# Mutating a minibinder against an Asgard HAD family hydrolase

The target is a HAD family hydrolase from the Asgard group, possibly a single domain of it: MTELDILRKGFVAFIDGLWWGLRDNTGALSMYEGYSRGFKQMGQELAESIGGKGPEKAAVITGEILNAIGLEVEVNKRDIFIKSCPIWNRILQRGLEFAFHVEEICWMPLLEGIAEKTGSIPIAESSLRLIHIEGAKVDYKKTKAKKAFDKGDITKEEYDKQIVILDKGIESMVKYGHYRFE

The starting design is a 72-residue minibinder: NFEFLKKYFDELQKSDDPRGVLERMFREYFGDDDDEDDEDLNKLVKKYAREMMEDPDLVKAIWKRYLERLER

The two are predicted to dock like this:
Amino acid sequence: MTELDILRKGFVAFIDGLWWGLRDNTGALSMYEGYSRGFKQMGQELAESIGGKGPEKAAVITGEILNAIGLEVEVNKRDIFIKSCPIWNRILQRGLEFAFHVEEICWMPLLEGIAEKTGSIPIAESSLRLIHIEGAKVDYKKTKAKKAFDKGDITKEEYDKQIVILDKGIESMVKYGHYRFE
Amino acid sequence: NFEFLKKYFDELQKSDDPRGVLERMFREYFGDDDDEDDEDLNKLVKKYAREMMEDPDLVKAIWKRYLERLER
């Protein structure tokens, strides 16, 4: 395990432990406001230190920060795609994926801080949380179709058709968290 | 979806039954009909409403900021 791996794992463990400790002792709203301010300040300070202007530079800075703390990201011009996030993975492990908005607590504040220093505007197109939520909706619809078929309420042809439609819906969805600057 | 979230955010602010508001929201999000006999939907709706009722003020604060950003 490298020093970088230790720092990345340590950062995620500290962030996770601190927000639950703050939530339990001071309340979830105080945790949200504290983390939102902290991530915005991180974006401001690191963008100021790295330097540069415009939406493409803002995206590069964002990608460098997120990658450094252990997210798997891809940057294309002014767009950032989050392929995996260890903080989001901890939320999934806790079963809080509908209640805990990592994108609003962490990422949008960070992007807002970067945007202020680069003269740009951050935009959220999608998030890993929203992709997961849409997947849960599809899973529910598949379960409902299966039960209808098993009861004899629809034919196998109707069932197969519904599954094809649902699978096509998933295939056309954005696969990664997607943020950009303007 | 701005109108969907705005509708339920406004109801949540006015309601003395916030869990009921959230349950209706999730039922509309997951299903196209108001089928209270759908056991799988009822379980899912109640689970997610319970999760959000752990910190309802957090949900309201996040949705307010999100809606404000969409209006700009």

All structures and binding outcomes here are computed predictions, not measurements.

## Trial 1

What does D38S/R69L do to the starting design?

It is predicted to weaken binding, so the start remains the incumbent. The binder's loop residue Asp38 hydrogen-bonds to target Tyr140, while its Arg69, in helix 4, forms a salt bridge with target Glu104 and rests against Met108. Leucine cannot keep that bridge, but the variant has no reliable placement, and either mutation could be responsible.

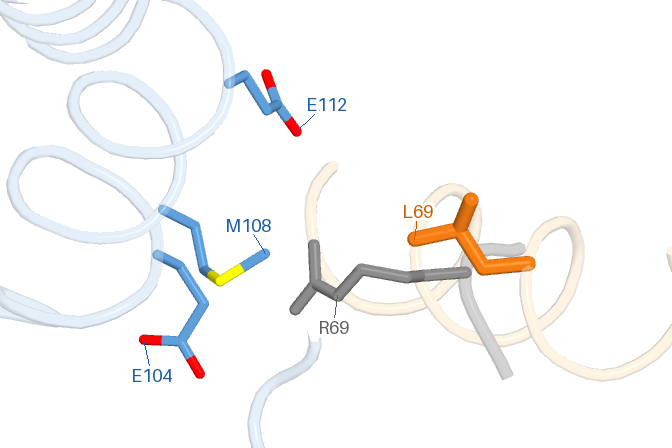
R69L is shown with the old side chain in gray, the new in orange, and target Glu104, Met108 and Glu112 in blue. Throughout, dashed lines are the polar contacts of just the one model drawn; the text counts only contacts that most of the models share.

## Trial 2

How does D40N, in binder helix 3, fare?

It scores below the incumbent and is dropped. Binder Asp40 forms a salt bridge with target Lys147. Asparagine has a similar size but no charge, so the lost attraction is the likely cause, although its own contacts are uncertain.

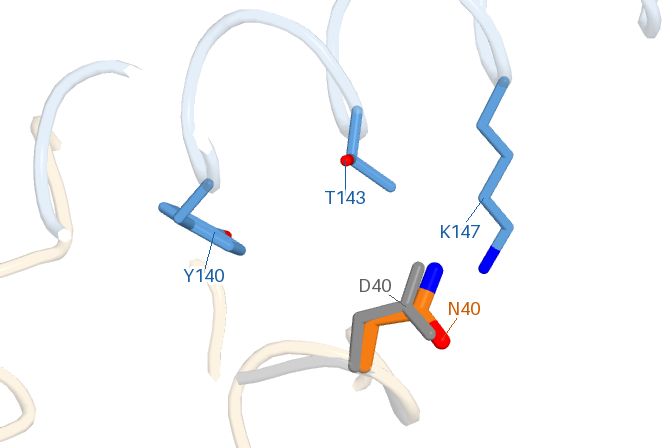
D40N is shown with target Tyr140, Thr143 and Lys147.

## Trial 3

What follows when D32E lengthens an acidic side chain in a binder loop?

The predicted effect is neutral, and the incumbent stays. Binder Asp32 has no consistent partner, and glutamate only grazes target Lys141. Elsewhere, binder Glu51 meets target Leu96 and binder Trp63 hydrogen-bonds to target His101, without evident benefit.

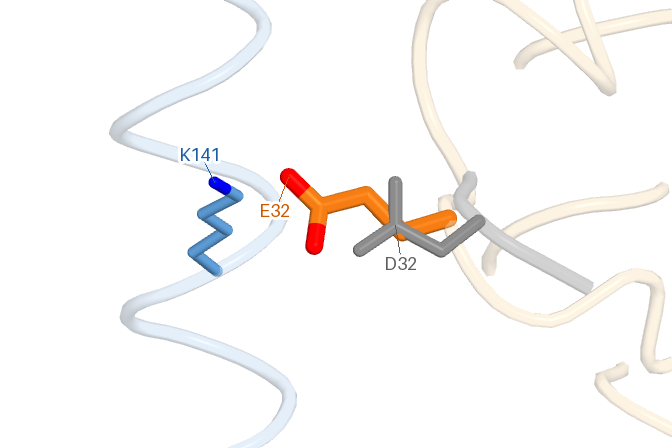
D32E is shown with target Lys141.

## Trial 4

What is the effect of R65L in binder helix 4?

The predicted effect is negative, so arginine is kept. Binder Arg65 hydrogen-bonds to target Tyr32 and Ser36. The variant's placement is unresolved, but leucine's side chain can make neither bond, which may explain the decline.

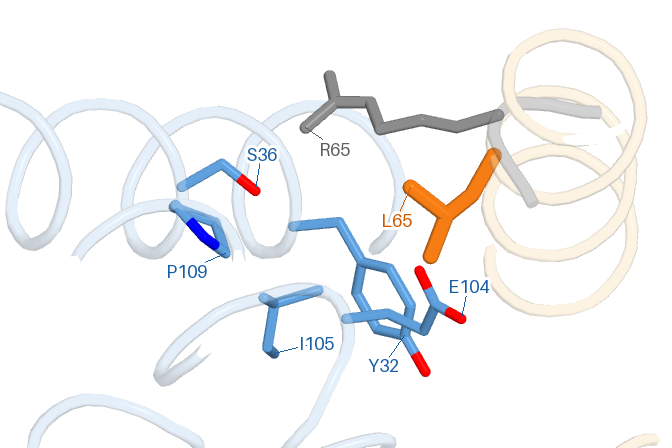
R65L is shown with target residues including Tyr32 and Ser36.

## Trial 5

How does L58E, in the same helix, compare with the incumbent?

It scores far below and is discarded. Binder Leu58 nestles against target Ala28 and Tyr32. Glutamate yields no dependable model of the complex, plausibly because burying a charge against a methyl group and an aromatic ring is costly.

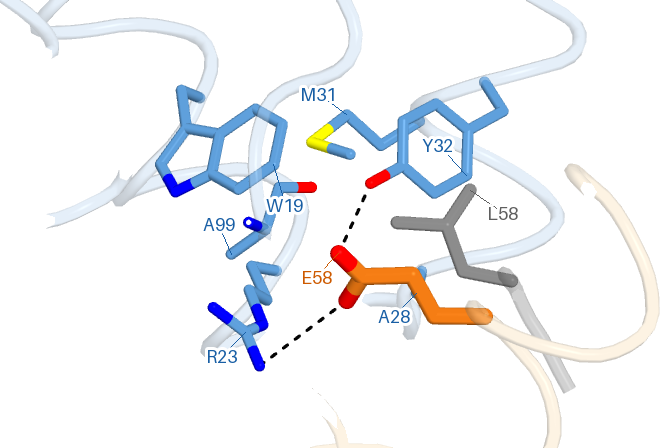
L58E is shown with target residues including Ala28, Met31 and Tyr32.

## Trial 6

What happens with F26T/D38V?

The pair is predicted to weaken binding greatly and is not kept. Binder Phe26, in helix 2, lies against target Phe98, and threonine offers much less nonpolar surface. Valine also cannot reproduce binder Asp38's hydrogen bond to target Tyr140. The new contacts are uncertain, and the two effects cannot be separated.

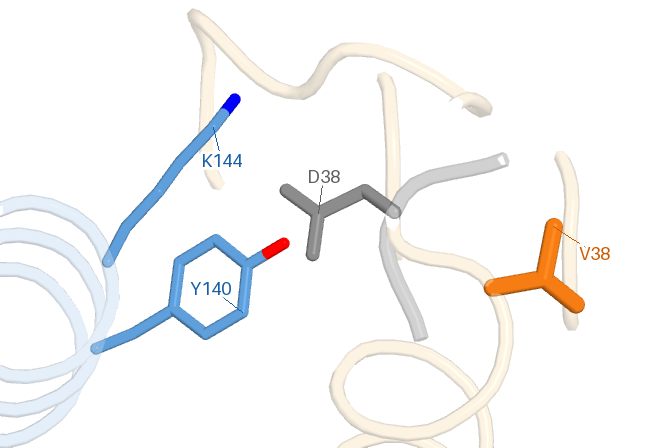
D38V is shown with target Tyr140 and Lys144.

## Trial 7

What comes of shrinking two helix 4 side chains with L58V/W63S?

The variant scores below the incumbent and is set aside. Its position on the target is unclear. Valine may reach target Ala28 and Tyr32 less well than binder Leu58 does. Binder Trp63 only brushes target His101, but losing its large ring could also contribute.

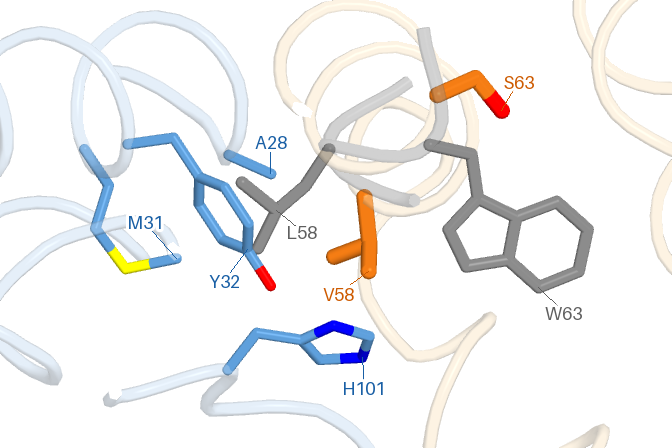
L58V/W63S is shown with target Ala28, Met31, Tyr32 and His101.

## Trial 8

Where does R65M leave the design?

Its predicted effect is negative, and the incumbent holds. Methionine is long and flexible, yet lacks the donor groups with which binder Arg65 bonds to target Tyr32 and Ser36. As with leucine, no trustworthy arrangement emerges, suggesting that arginine's polar tip matters here.

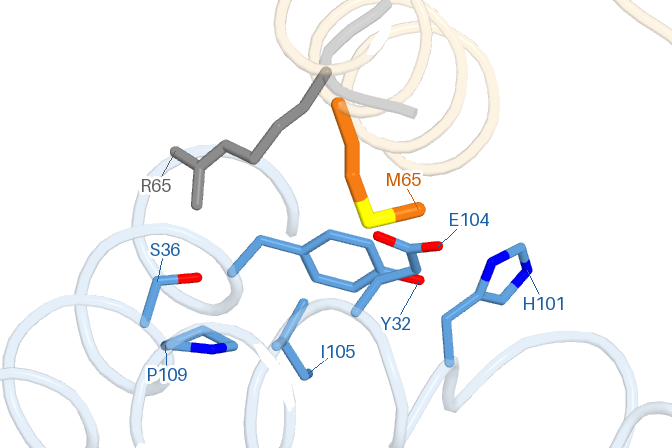
R65M is shown with target residues including Tyr32, Ser36 and Ile105.

## Trial 9

How does E54R/Y66I change the prediction?

It scores above the incumbent and replaces it. Binder Glu54, in helix 3, forms a salt bridge with target Arg23, whereas arginine only skims that residue and target Leu96. In helix 4, binder Ile66 leans on target Glu104 as tyrosine does.

Binder Glu51 gains contact with target Leu96, but that also happens in the neutral trial 3. The contacts do not explain the gain, and neither mutation can be credited alone.

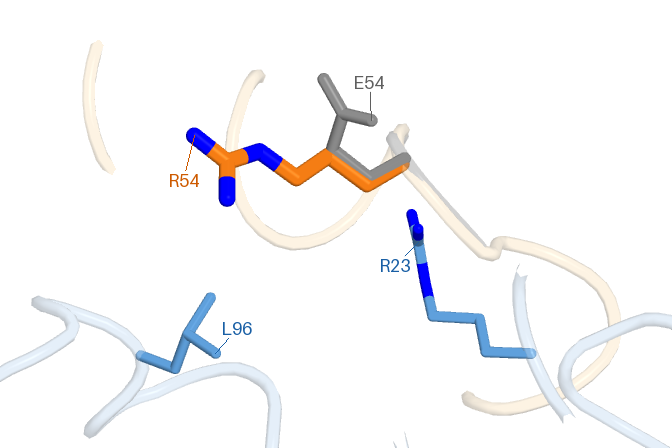
E54R is shown with target Arg23 and Leu96.

## Trial 10

What does D38F/E51R do to the new incumbent?

The predicted effect is strongly negative, and both mutations are dropped. Binder Glu51, in helix 3, lies along a target loop and hydrogen-bonds to the backbone of its Glu97, Phe98 and Ala99, despite Glu97's like charge.

Arginine would remove that repulsion, but its side chain cannot accept hydrogen bonds from backbone amides. Phenylalanine likewise forfeits binder Asp38's bond to target Tyr140. Either loss could matter, and the variant cannot be placed reliably.

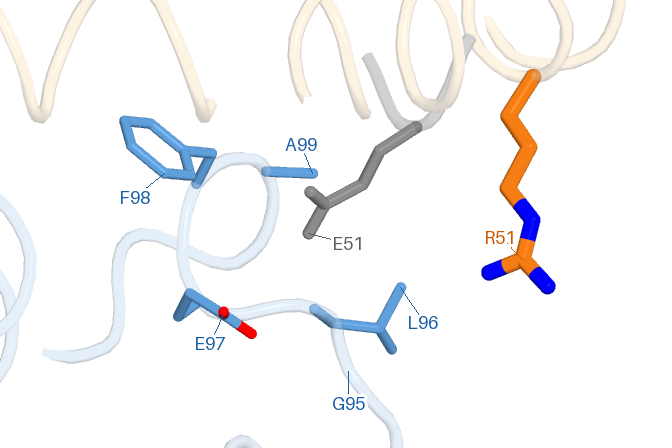
E51R, laid onto the earlier design's pose, is shown with target Gly95 through Ala99.

## Trial 11

What results from adding a charge to a binder loop with G31D?

It scores about level with the incumbent and is not adopted. Binder Gly31 has no lasting target contact, and aspartate scarcely reaches target Lys144. Binder Asp33 gains a salt bridge to that lysine and binder Phe30 meets target Tyr140, with little net effect.

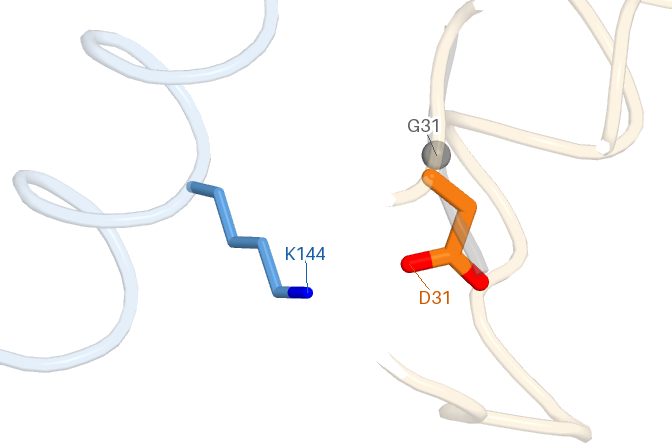
G31D is shown with target Lys144.

## Trial 12

How does A61L, in binder helix 4, turn out?

It is predicted to strengthen binding greatly and becomes the incumbent. Both alanine and leucine touch target Tyr32, but leucine probably covers more of the ring.

Distant shifts may also contribute. Binder Lys47 gains a hydrogen bond to target Gly95's backbone and a salt bridge with target Glu97, which binder Tyr48 now touches too. Meanwhile, binder Phe30 leaves target Phe98, binder Leu44 leaves target Tyr140, and binder Glu51 loses its bond to target Ala99's backbone.

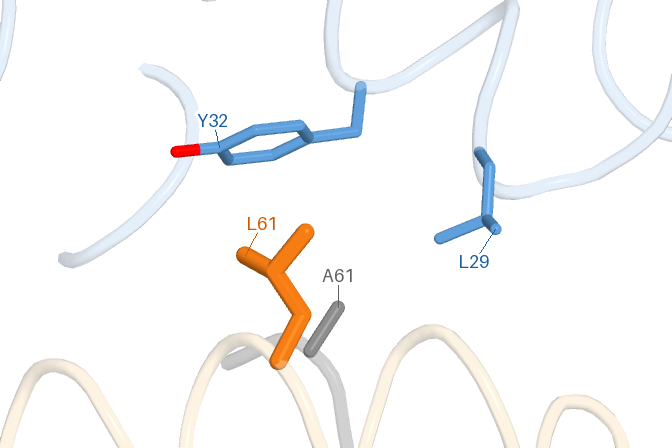
A61L is shown with target Leu29 and Tyr32.

## Trial 13

What about L41M, a hydrophobic exchange in binder helix 3?

It scores below the incumbent, so leucine stays. Both side chains sit against target Tyr140. Binder Asp40 gains contact with that ring, while binder Tyr48 parts from target Glu97. Branched leucine may fit better than flexible methionine, though the contacts do not settle this.

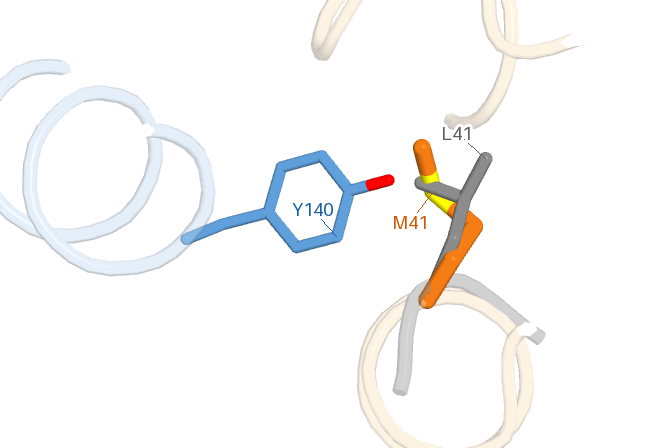
L41M is shown with target Tyr140.

## Trial 14

How does the design respond to Y48L/L61I?

It scores far below the incumbent, and neither mutation is kept. Binder Tyr48, in helix 3, spans target Glu97, Phe98 and Ile133, whereas leucine reaches only Phe98. Binder Ile61 still meets target Tyr32.

Binder Lys47 also loses its bond to target Gly95, and binder Glu51 and Leu58 lose their packing against target Phe98 and Leu29, respectively. Removing the broad ring is a plausible cause, but isoleucine's different branching may share the blame.

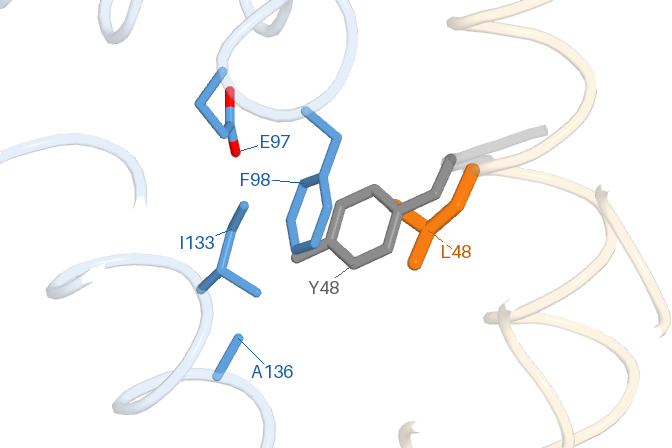
Y48L is shown with target Glu97, Phe98, Ile133 and Ala136.

## Trial 15

What happens when F30H exchanges one ring for another in binder helix 2?

The mutation is predicted to weaken binding sharply and is discarded. Binder Phe30 rests on target Ala136 and Lys137. Smaller, more polar histidine probably suits alanine's methyl group and lysine's hydrocarbon stem less well, although its contacts are unresolved.

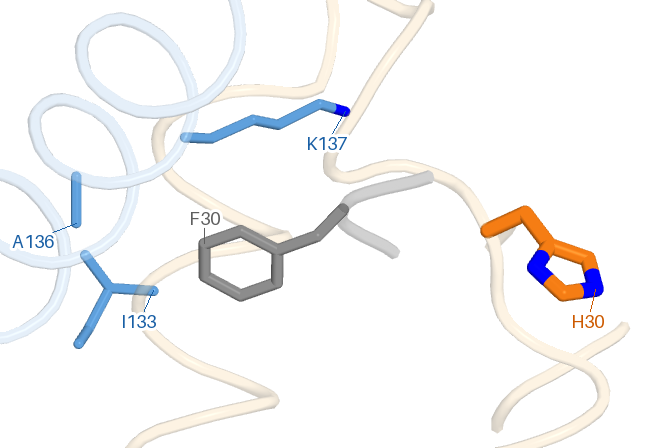
F30H, laid onto the earlier design's pose, is shown with target Ile133, Ala136 and Lys137.

## What this target wants from a binder

The best design carries E54R/A61L/Y66I, scores far above the start and has a confidently predicted interface: NFEFLKKYFDELQKSDDPRGVLERMFREYFGDDDDEDDEDLNKLVKKYAREMMRDPDLVKLIWKRILERLER

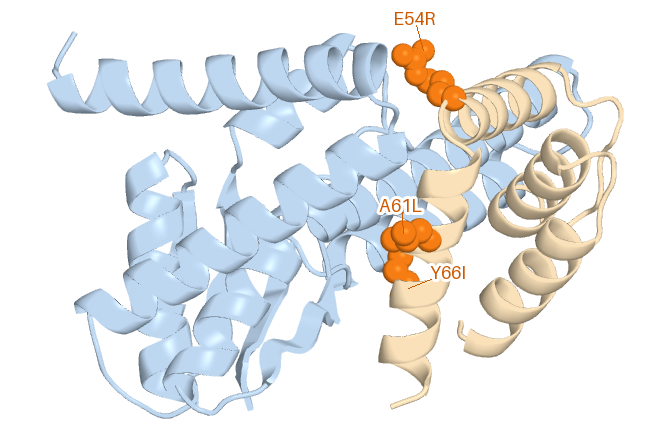
The final complex shows the target in pale blue and the binder in pale orange, with the E54R/A61L/Y66I side chains as orange spheres.

The predictions favor nonpolar side chains around three target rings. Binder Leu58 and Leu61 cover target Tyr32, binder Leu41 meets target Tyr140, and binder Phe26, Tyr48 and Met52 gather at target Phe98. Binder Phe30 adds a nonpolar ring against target Ala136 and Lys137. Single mutations support the three leucines and Phe30, while evidence for the others is less direct.

They also favor specific polar partners: binder Asp40 opposite target Lys147, and binder Arg65, which in the final model bonds to target Tyr32 and Glu112. Binder Asp38, Glu51 and Arg69 appear worth keeping, as does the Arg54 and Ile66 combination, though these positions are tested only in pairs.

The predictions argue against a negative charge at binder position 58, histidine at 30, methionine at 41, and uncharged replacements at 40 or 65. Acidic substitutions at loop positions 31 and 32 offer no expected gain.